# Mutating a minibinder against a DUF86 protein

The target is a DUF86 domain-containing protein from Eggerthellaceae.

Target sequence: MSALSTRDASILEGIVSNCNSIEDRIERHRVDRTVFIKQADLREMLLFPLIQIGELANHLSEQALATYDDIPWSDIVGMRHMIVHGYGTIDTTWAWTTIAQDVPELKRLCSSILEGR

Starting binder sequence: QNYDKEELYYRLFYYVYVMVSAVSKEKGKEPSKEEYFEIFDKAEKQMLEELEEEEKKEVIRELVKELKEFVKNNQAENFVEIAMEVMKKLLQ

This is the structural model for those sequences.
């Protein structure tokens, strides 16, 4: 039961907001794996919120990172680099897996932290 | 079922982020203001070539104008910070 700083709480709220935005757009545009791989414009509008999640995670305090170490923060921070390979090439399969599987779980975990404060 | 402004913003921001990342990697530091302006112009050109509707093109032109104004007048840690601040202004 560590006190969550106002700054760390604001960061977690931003992460949840970006997760919501990704999920809402996937639902609204009926994005599945095939659409994500084939339709660059739909893919690109989902990639920037994912980059924002990584940037927000990068600003969490050492205390927050240590307290909530069941979340793979270093992987989340590093995914910005995975999204952008040289000359803008991306691993679309990896990005889809992250969006489809990891974003909903990250949202759940961050929401739980915020509710328990 | 078509894009809202935020979806267009995210596409342009992604193009800019890719270009910023390439410049930063080659230089070992963030782009200069002049390099940002060049990147914004390249990303704008790419979006305008992809878009069909004039209304959407105007959204992108306004976004690029605001990005340039922000970079001209402000200091920011990185492009993600620039994008968040500009988007907040435009969507308020």
């Amino acid at each position: 039961m560590s006190a969550l700083s106002t700054r760390d709480a604001s960061i977690l709220e931003g992460i949840v907001s970006n997760c919501n935005s990704i999920e809402d757009r996937i639902e609204r545009h009926r994005v599945d794996r095939t659409v994500f791989i084939k339709q660059a414009d739909l893919r690109e509008m989902l990639l920037f919120p994912l980059i924002q999640i990584g940037e927000l995670a990068n600003h969490l305090s050492e205390q927050a990172l240590a307290t909530y170490d069941d979340i793979p923060w270093s992987d989340i921070v590093g995914m910005r680099h995975m999204i952008v390979h040289g000359y803008g090439t991306i691993d679309t399969t990896w990005a889809w897996t992250t969006i489809a599987q990891d974003v909903p779980e990250l949202k759940r975990l961050c929401s739980s932290i915020l509710e328990g404060r | 079922q078509n894009y809202d402004k935020e979806e267009l913003y995210y596409r342009l921001f992604y193009y800019v982020y890719v270009m910023v990342s390439a410049v930063s990697k080659e230089k070992g530091k963030e782009p200069s203001k002049e390099e940002y302006f060049e990147i914004f112009d390249k990303a704008e050109k790419q979006m305008l070539e992809e878009l069909e509707e004039e209304e959407k093109k105007e959204v992108i032109r306004e976004l690029v104008k605001e990005l340039k104004e922000f970079v001209k007048n402000n200091q920011a840690e990185n492009f993600v910070e620039i994008a968040m601040e500009v988007m907040k202004k435009l969507l308020q």

All structures and binding effects described here were computed, and none was measured.

1. With arginine in place of Glu6, in its first helix, the binder was predicted to bind more weakly. Glu6 had lain against the target's Arg25 in a salt bridge, and the variant could not be placed reliably. Putting one positive charge beside another may have unsettled this design. The starting sequence remained the working design.

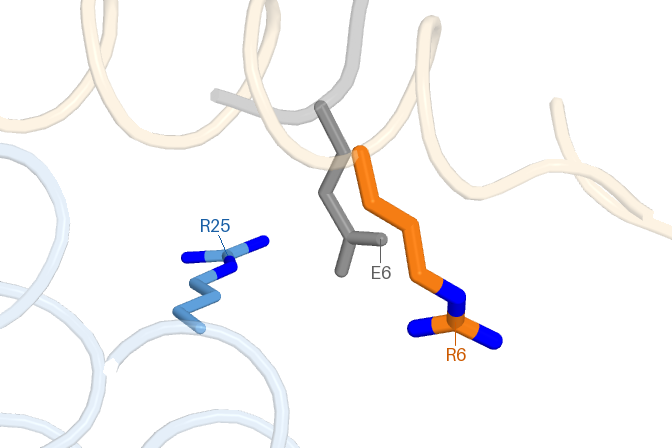
Arginine in place of Glu6 beside Arg25, with the old side chain gray, the new one orange and the target's residues blue. In every panel, a dashed line is a polar contact in that particular model; a bond that most other predictions lack is treated as absent in the text.

2. Serine in place of Asp4, together with methionine in place of Ala83, had a strongly negative predicted effect. Asp4, in the binder's opening loop, had formed salt bridges with the target's Arg25 and Arg28, while Ala83, in its fourth helix, had touched the target's Phe48. No dependable binding mode emerged. Lost charge pairing, crowding or both could have been responsible, and neither mutation was kept.

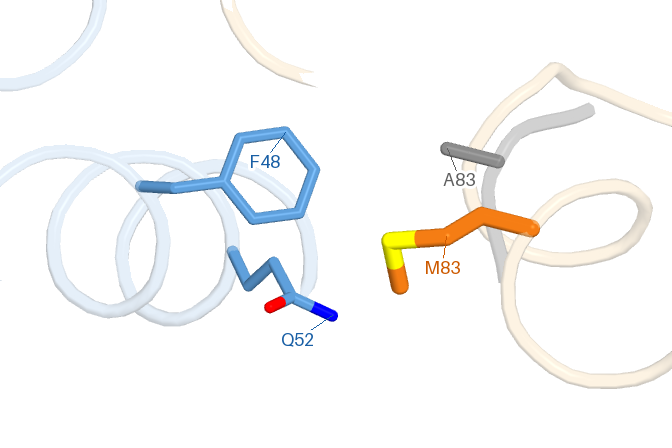
Methionine in place of Ala83, with the target's Phe48 and Gln52.

3. Threonine in place of Tyr14 was predicted to make binding much weaker. The tyrosine had reached from the first helix to the target's Glu44, Leu47 and Ile51. The variant's position was uncertain, but a short polar side chain probably could not cover this largely hydrophobic patch. Tyr14 stayed.

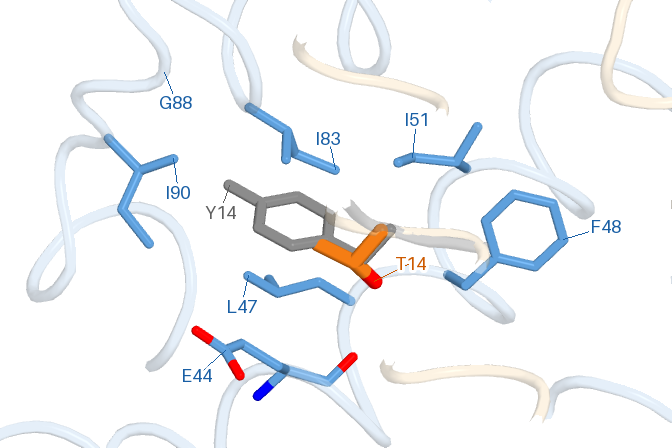
Threonine in place of Tyr14, laid onto the earlier design's pose, with target residues including Glu44, Leu47 and Ile51.

4. With valine in place of Glu50, in the second helix, the binder was predicted to bind much more tightly. Glu50 had sat near the target's Glu44, whereas valine made no lasting target contact, so the likely benefit was relief of charge repulsion. Elsewhere, the binder's Ser21 took over from its Val18 in touching the target's Val84. This became the working design.

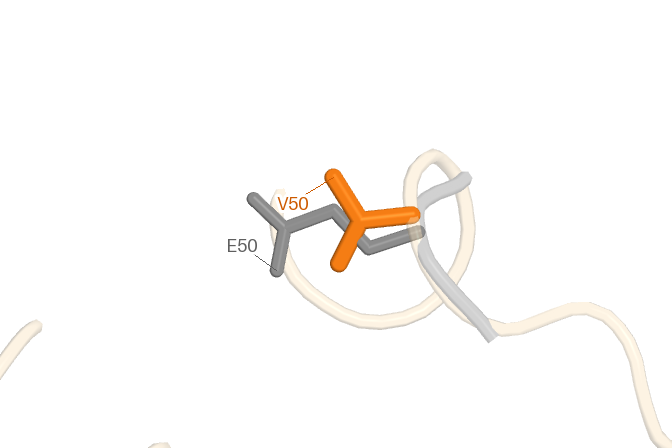
Valine in place of Glu50, with no target residue near enough to be drawn.

5. For lysine in place of Tyr15, the predicted effect was positive. The tyrosine, in the first helix, had rested against the target's Glu44 and hydrogen-bonded to it. Lysine made a salt bridge instead, presumably a better match for that carboxylate, and was carried forward.

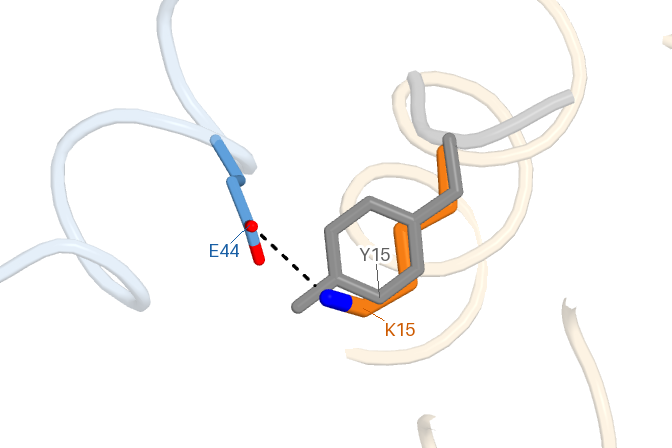
Lysine in place of Tyr15, with the target's Glu44.

6. Threonine in place of Ser32 left predicted binding essentially unchanged. Neither residue at this binder loop position engaged the target consistently, so the extra methyl group had little to act on. Ser32 was retained.

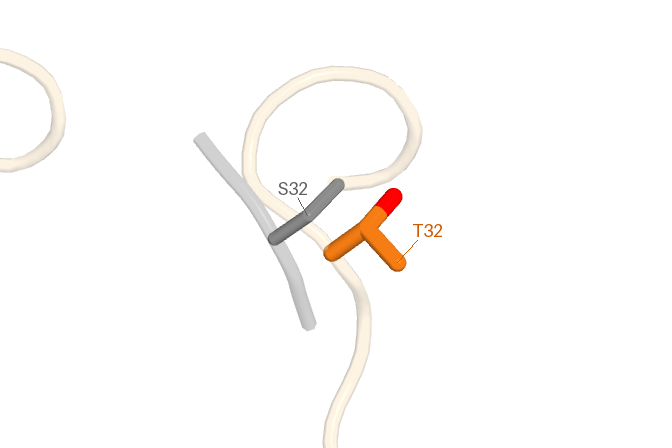
Threonine in place of Ser32, with no target residue within drawing range.

7. Glycine in place of the binder's Ser21 and aspartate in place of its Glu77 had a neutral predicted effect together. Glycine lost the contact with the target's Val84, which the binder's Val18 regained. In the loop, the shorter aspartate escaped the like charge of the target's Glu55 but gave up a hydrogen bond to His59. Gains and losses may have cancelled, and the pair was not adopted.

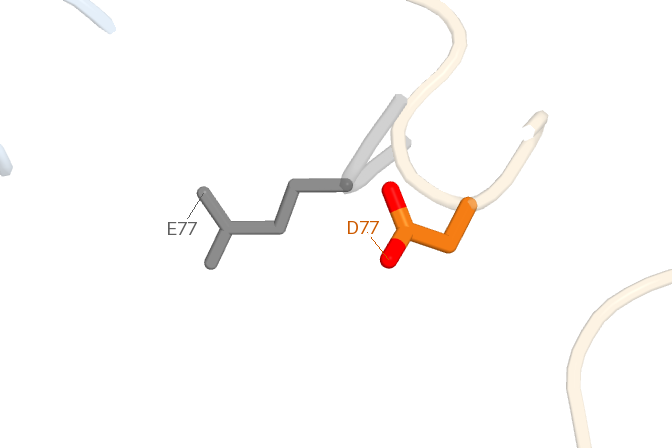
Aspartate in place of Glu77, with the old binder laid onto the new pose and no target residue close enough to show.

8. With alanine in place of the binder's own Glu55, predicted binding was about the same. This third-helix position had no persistent target contact before or after. The binder's Tyr17 picked up a contact with the target's Phe48, to no evident benefit, and the working design stood.

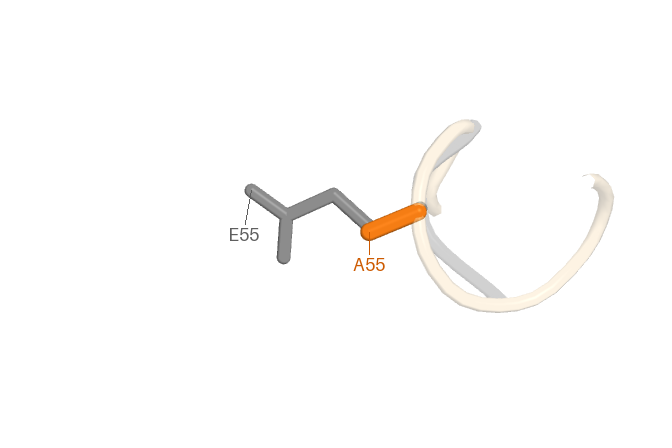
Alanine in place of the binder's Glu55, with no target residue near enough to appear.

9. A variant with methionine in place of Phe13 and phenylalanine in place of Val80 was predicted to bind more weakly. Met13 still touched the target's Phe48. In the fourth helix, Phe80 kept contact with the target's Glu55 but exchanged Gln52 for Ile51. The binder's Arg11 lost its salt bridge to Glu44, and its Glu77 moved away from Glu55 and His59, although its Tyr10 gained a hydrogen bond to the target's Ser21. The bulkier Phe80 may have shifted the fit, but the mutations could not be judged separately, and both were dropped.

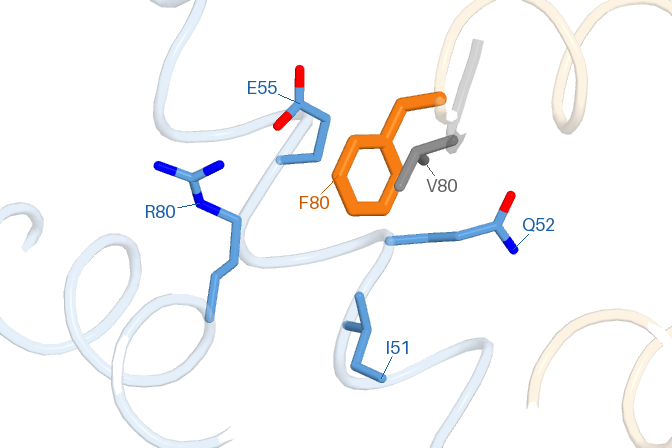
Phenylalanine in place of Val80, with the target's Ile51, Gln52, Glu55 and Arg80.

10. Aspartate in place of Glu7, with methionine in place of Arg11, was predicted to make the binder bind more tightly. Both lie in the first helix. Asp7 lay less closely against the target's Arg25 and His29, yet kept the salt bridges to Arg25 and Arg28, the hydrogen bond to His29 and the contact with Met45. Met11 gave up the salt bridge to Glu44 while still touching Asp41 and Met45. Meanwhile, the binder's Tyr3 settled against the target's His29, Leu42 and Met45. A better nonpolar fit around Met45 could explain the gain, though neither mutation could take sole credit. Both entered the working design.

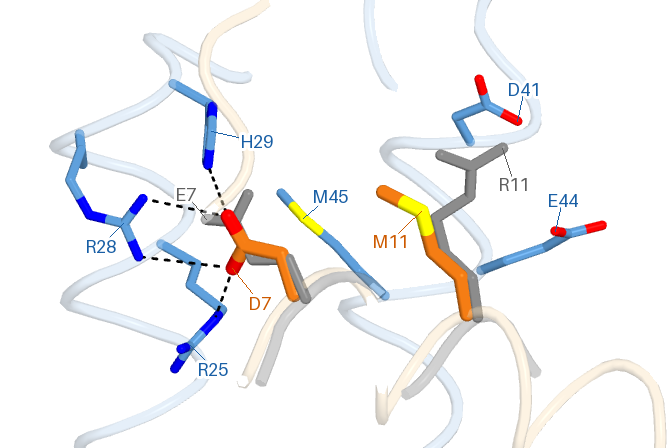
Aspartate in place of Glu7 and methionine in place of Arg11, with the target's Arg25, Arg28, His29, Asp41, Glu44 and Met45.

11. Glutamate in place of Asp7, along with glycine in place of Lys25, made no real difference to predicted binding. Glu7 recovered its closer fit against the target's Arg25 and His29 with the same salt bridges, while the binder's Lys25 had only grazed the target's Tyr87. The hydrogen bond from the binder's Tyr10 to the target's Ser21 disappeared. Either acid seemed to serve at position 7, and the pair was set aside.

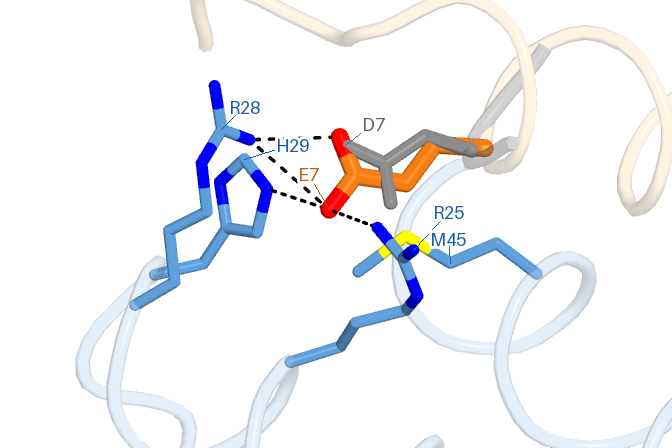
Glutamate in place of Asp7, with the target's Arg25, Arg28, His29 and Met45.

12. Arginine in place of Glu6, now on the current working design, had a neutral predicted effect. The salt bridge to the target's Arg25 gave way to a like-charge encounter, and the binder's Tyr3 and Tyr10 lost touch with Met45 and Arg25, respectively. However, the binder's Asn2 backbone and Asp4 made new contacts with Arg28, and its Asp7 with His29. These may have offset a charge reversal that the starting design had tolerated poorly in round 1. Glu6 stayed.

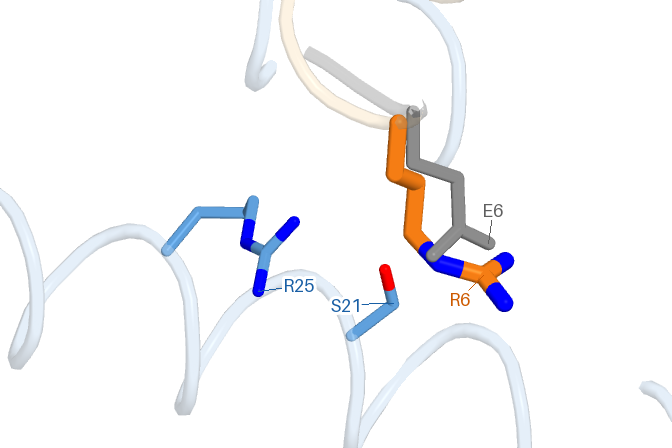
Arginine in place of Glu6, with the target's Ser21 and Arg25.

13. With phenylalanine in place of Tyr14, the binder was predicted to bind about as tightly as before. The ring kept the target's Glu44, Leu47 and Ile51 as neighbors and also reached Phe48, Ile83, Val84 and Ile90, without any resulting gain. Taken with round 3, this suggested that the ring mattered and the hydroxyl did not. The tyrosine was retained.

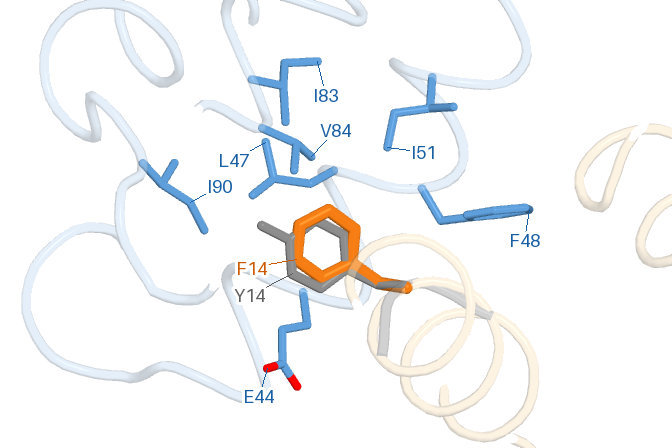
Phenylalanine in place of Tyr14, among the target's Glu44, Leu47, Phe48, Ile51, Ile83, Val84 and Ile90.

14. Isoleucine in place of Met11 did not appreciably alter predicted binding. It touched the target's Asp41 and Met45 just as methionine had, so either nonpolar shape appeared adequate. Met11 remained.

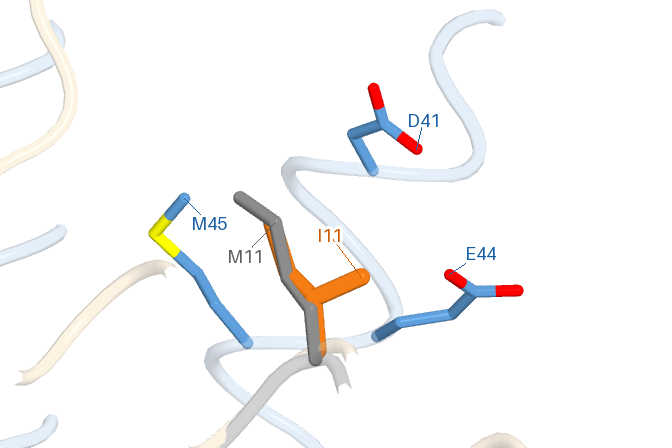
Isoleucine in place of Met11, with the target's Asp41, Glu44 and Met45.

15. The predicted effect of tryptophan in place of Tyr17 was negligible. From the first helix, the larger ring kept contact with the target's Phe48, Ile51 and Val84 and extended to Arg80 and Ile83, while the binder's Glu77 lost its hydrogen bond to His59. Tyrosine apparently covered enough of this surface already, and it stayed.

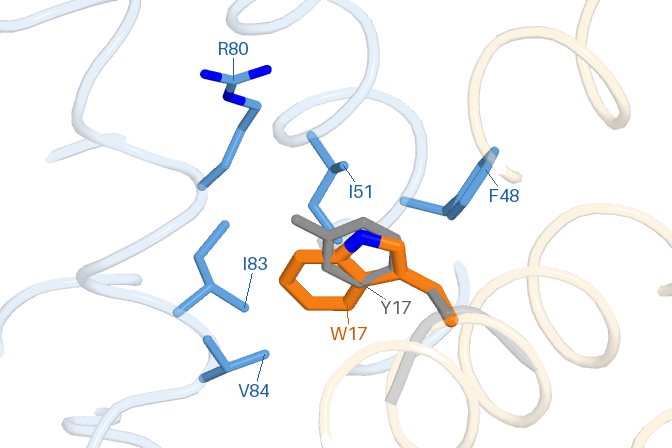
Tryptophan in place of Tyr17, with the target's Phe48, Ile51, Arg80, Ile83 and Val84.

16. Serine in place of Gln1 left predicted binding where it was. Glutamine had hydrogen-bonded to the target's His29 and touched Leu42, and serine did neither. Contacts from a mobile chain end were probably worth little. The working design was unchanged.

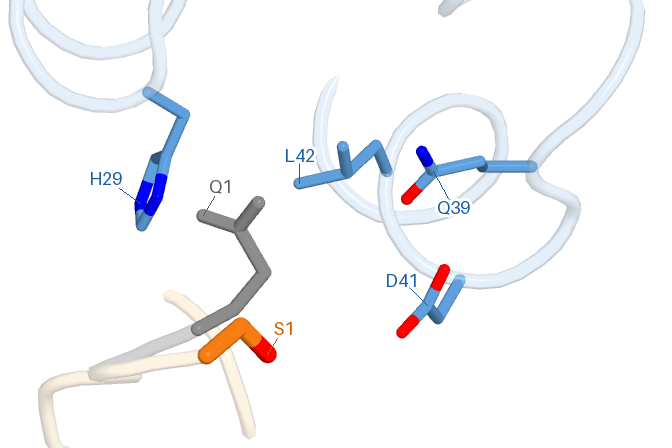
Serine in place of Gln1, with the target's His29, Gln39, Asp41 and Leu42.

17. With threonine in place of Tyr3, the binder was predicted to bind more weakly. The ring had lain against the target's His29, Asp41, Leu42 and Met45, whereas threonine merely brushed Arg28. The binder's Asp4 also lost its salt bridges, and its Tyr10 the hydrogen bond to the target's Ser21. Tyr3 seemed to anchor the opening loop, and it was kept.

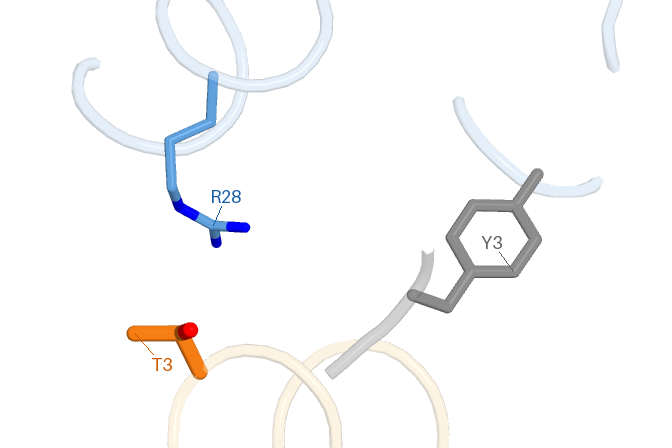
Threonine in place of Tyr3, with the old binder laid onto the new pose and the target's Arg28 drawn.

18. Serine in place of Asp4, this time alone, had a negative predicted effect. The salt bridges to the target's Arg25 and Arg28 shrank to a faint contact with Arg28. The binder's Tyr3, Tyr10 and Met84 also lost contacts with the target's Leu42, Ser21 and Gln52, respectively. The negative charge evidently helped seat the binder, so its removal may have contributed to the larger decline in round 2. Asp4 stayed.

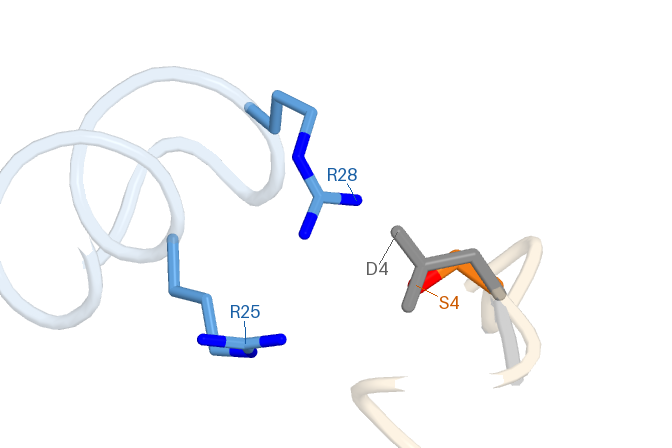
Serine in place of Asp4, with the target's Arg25 and Arg28.

19. Leucine in place of Phe13 was predicted to bind about equally well. It still met the target's Phe48, so an aromatic ring seemed unnecessary here. The binder's Tyr14 and Val80 gained contacts with Phe48 and Ile51, respectively, and its Glu81 replaced Glu77 as the partner of His59. The mutation was not adopted.

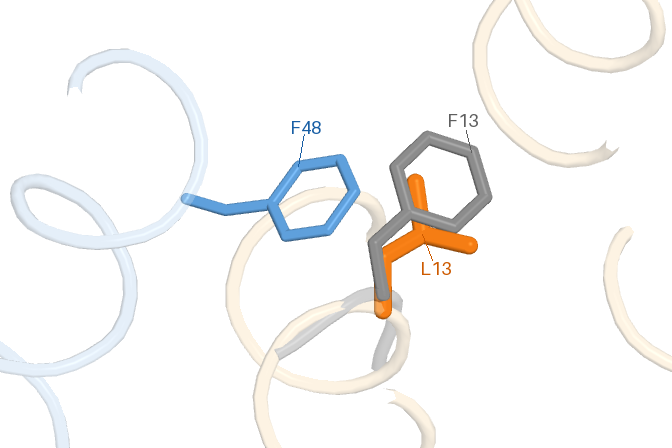
Leucine in place of Phe13, with the target's Phe48.

The best design overall came from round 10, with aspartate in place of Glu7, methionine in place of Arg11, lysine in place of Tyr15 and valine in place of Glu50. It was predicted to bind much more tightly than the starting design, with a well-defined modelled interface.

Final binder sequence: QNYDKEDLYYMLFYKVYVMVSAVSKEKGKEPSKEEYFEIFDKAEKQMLEVLEEEEKKEVIRELVKELKEFVKNNQAENFVEIAMEVMKKLLQ

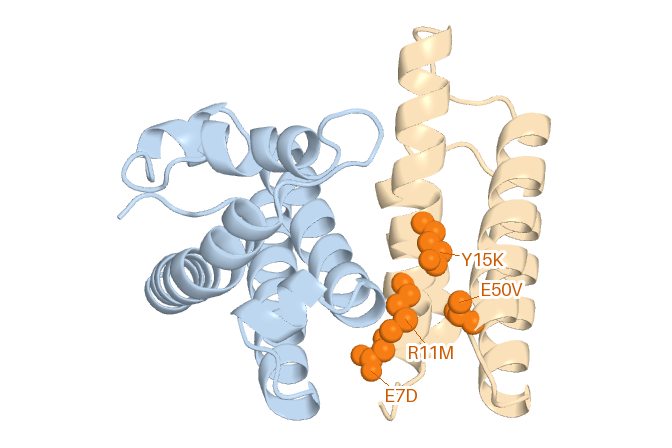
The final complex, with the target pale blue, the binder pale orange and the side chains that differ from the start as orange spheres.

For this target, the predictions favor a binder that matches charges on either side of a hydrophobic surface. Facing the target's Arg25 and Arg28, they favor aspartate at binder position 4 and either acid at 7. Glutamate is the safer choice at 6, where the cost of arginine depended on the rest of the design. Near the target's Glu44, they favor lysine at 15 and an uncharged residue such as valine at 50, the mutation with the largest predicted gain.

The nonpolar contacts appear to need an aromatic ring at binder position 14, against the target's Leu47 and Ile51, and tyrosine at 3, against His29, Leu42 and Met45. Methionine or isoleucine suits 11, phenylalanine or leucine suits 13, and tyrosine or tryptophan suits 17. The binder's Tyr10 and Phe79 also meet the target's Phe48 but were never varied. The predictions argue against shrinking the rings at 3 and 14 to threonine, removing the charge at 4, or placing an acid near the target's Glu44. Extra bulk at binder positions 80 and 83 is suspect, though it was tried only alongside other mutations.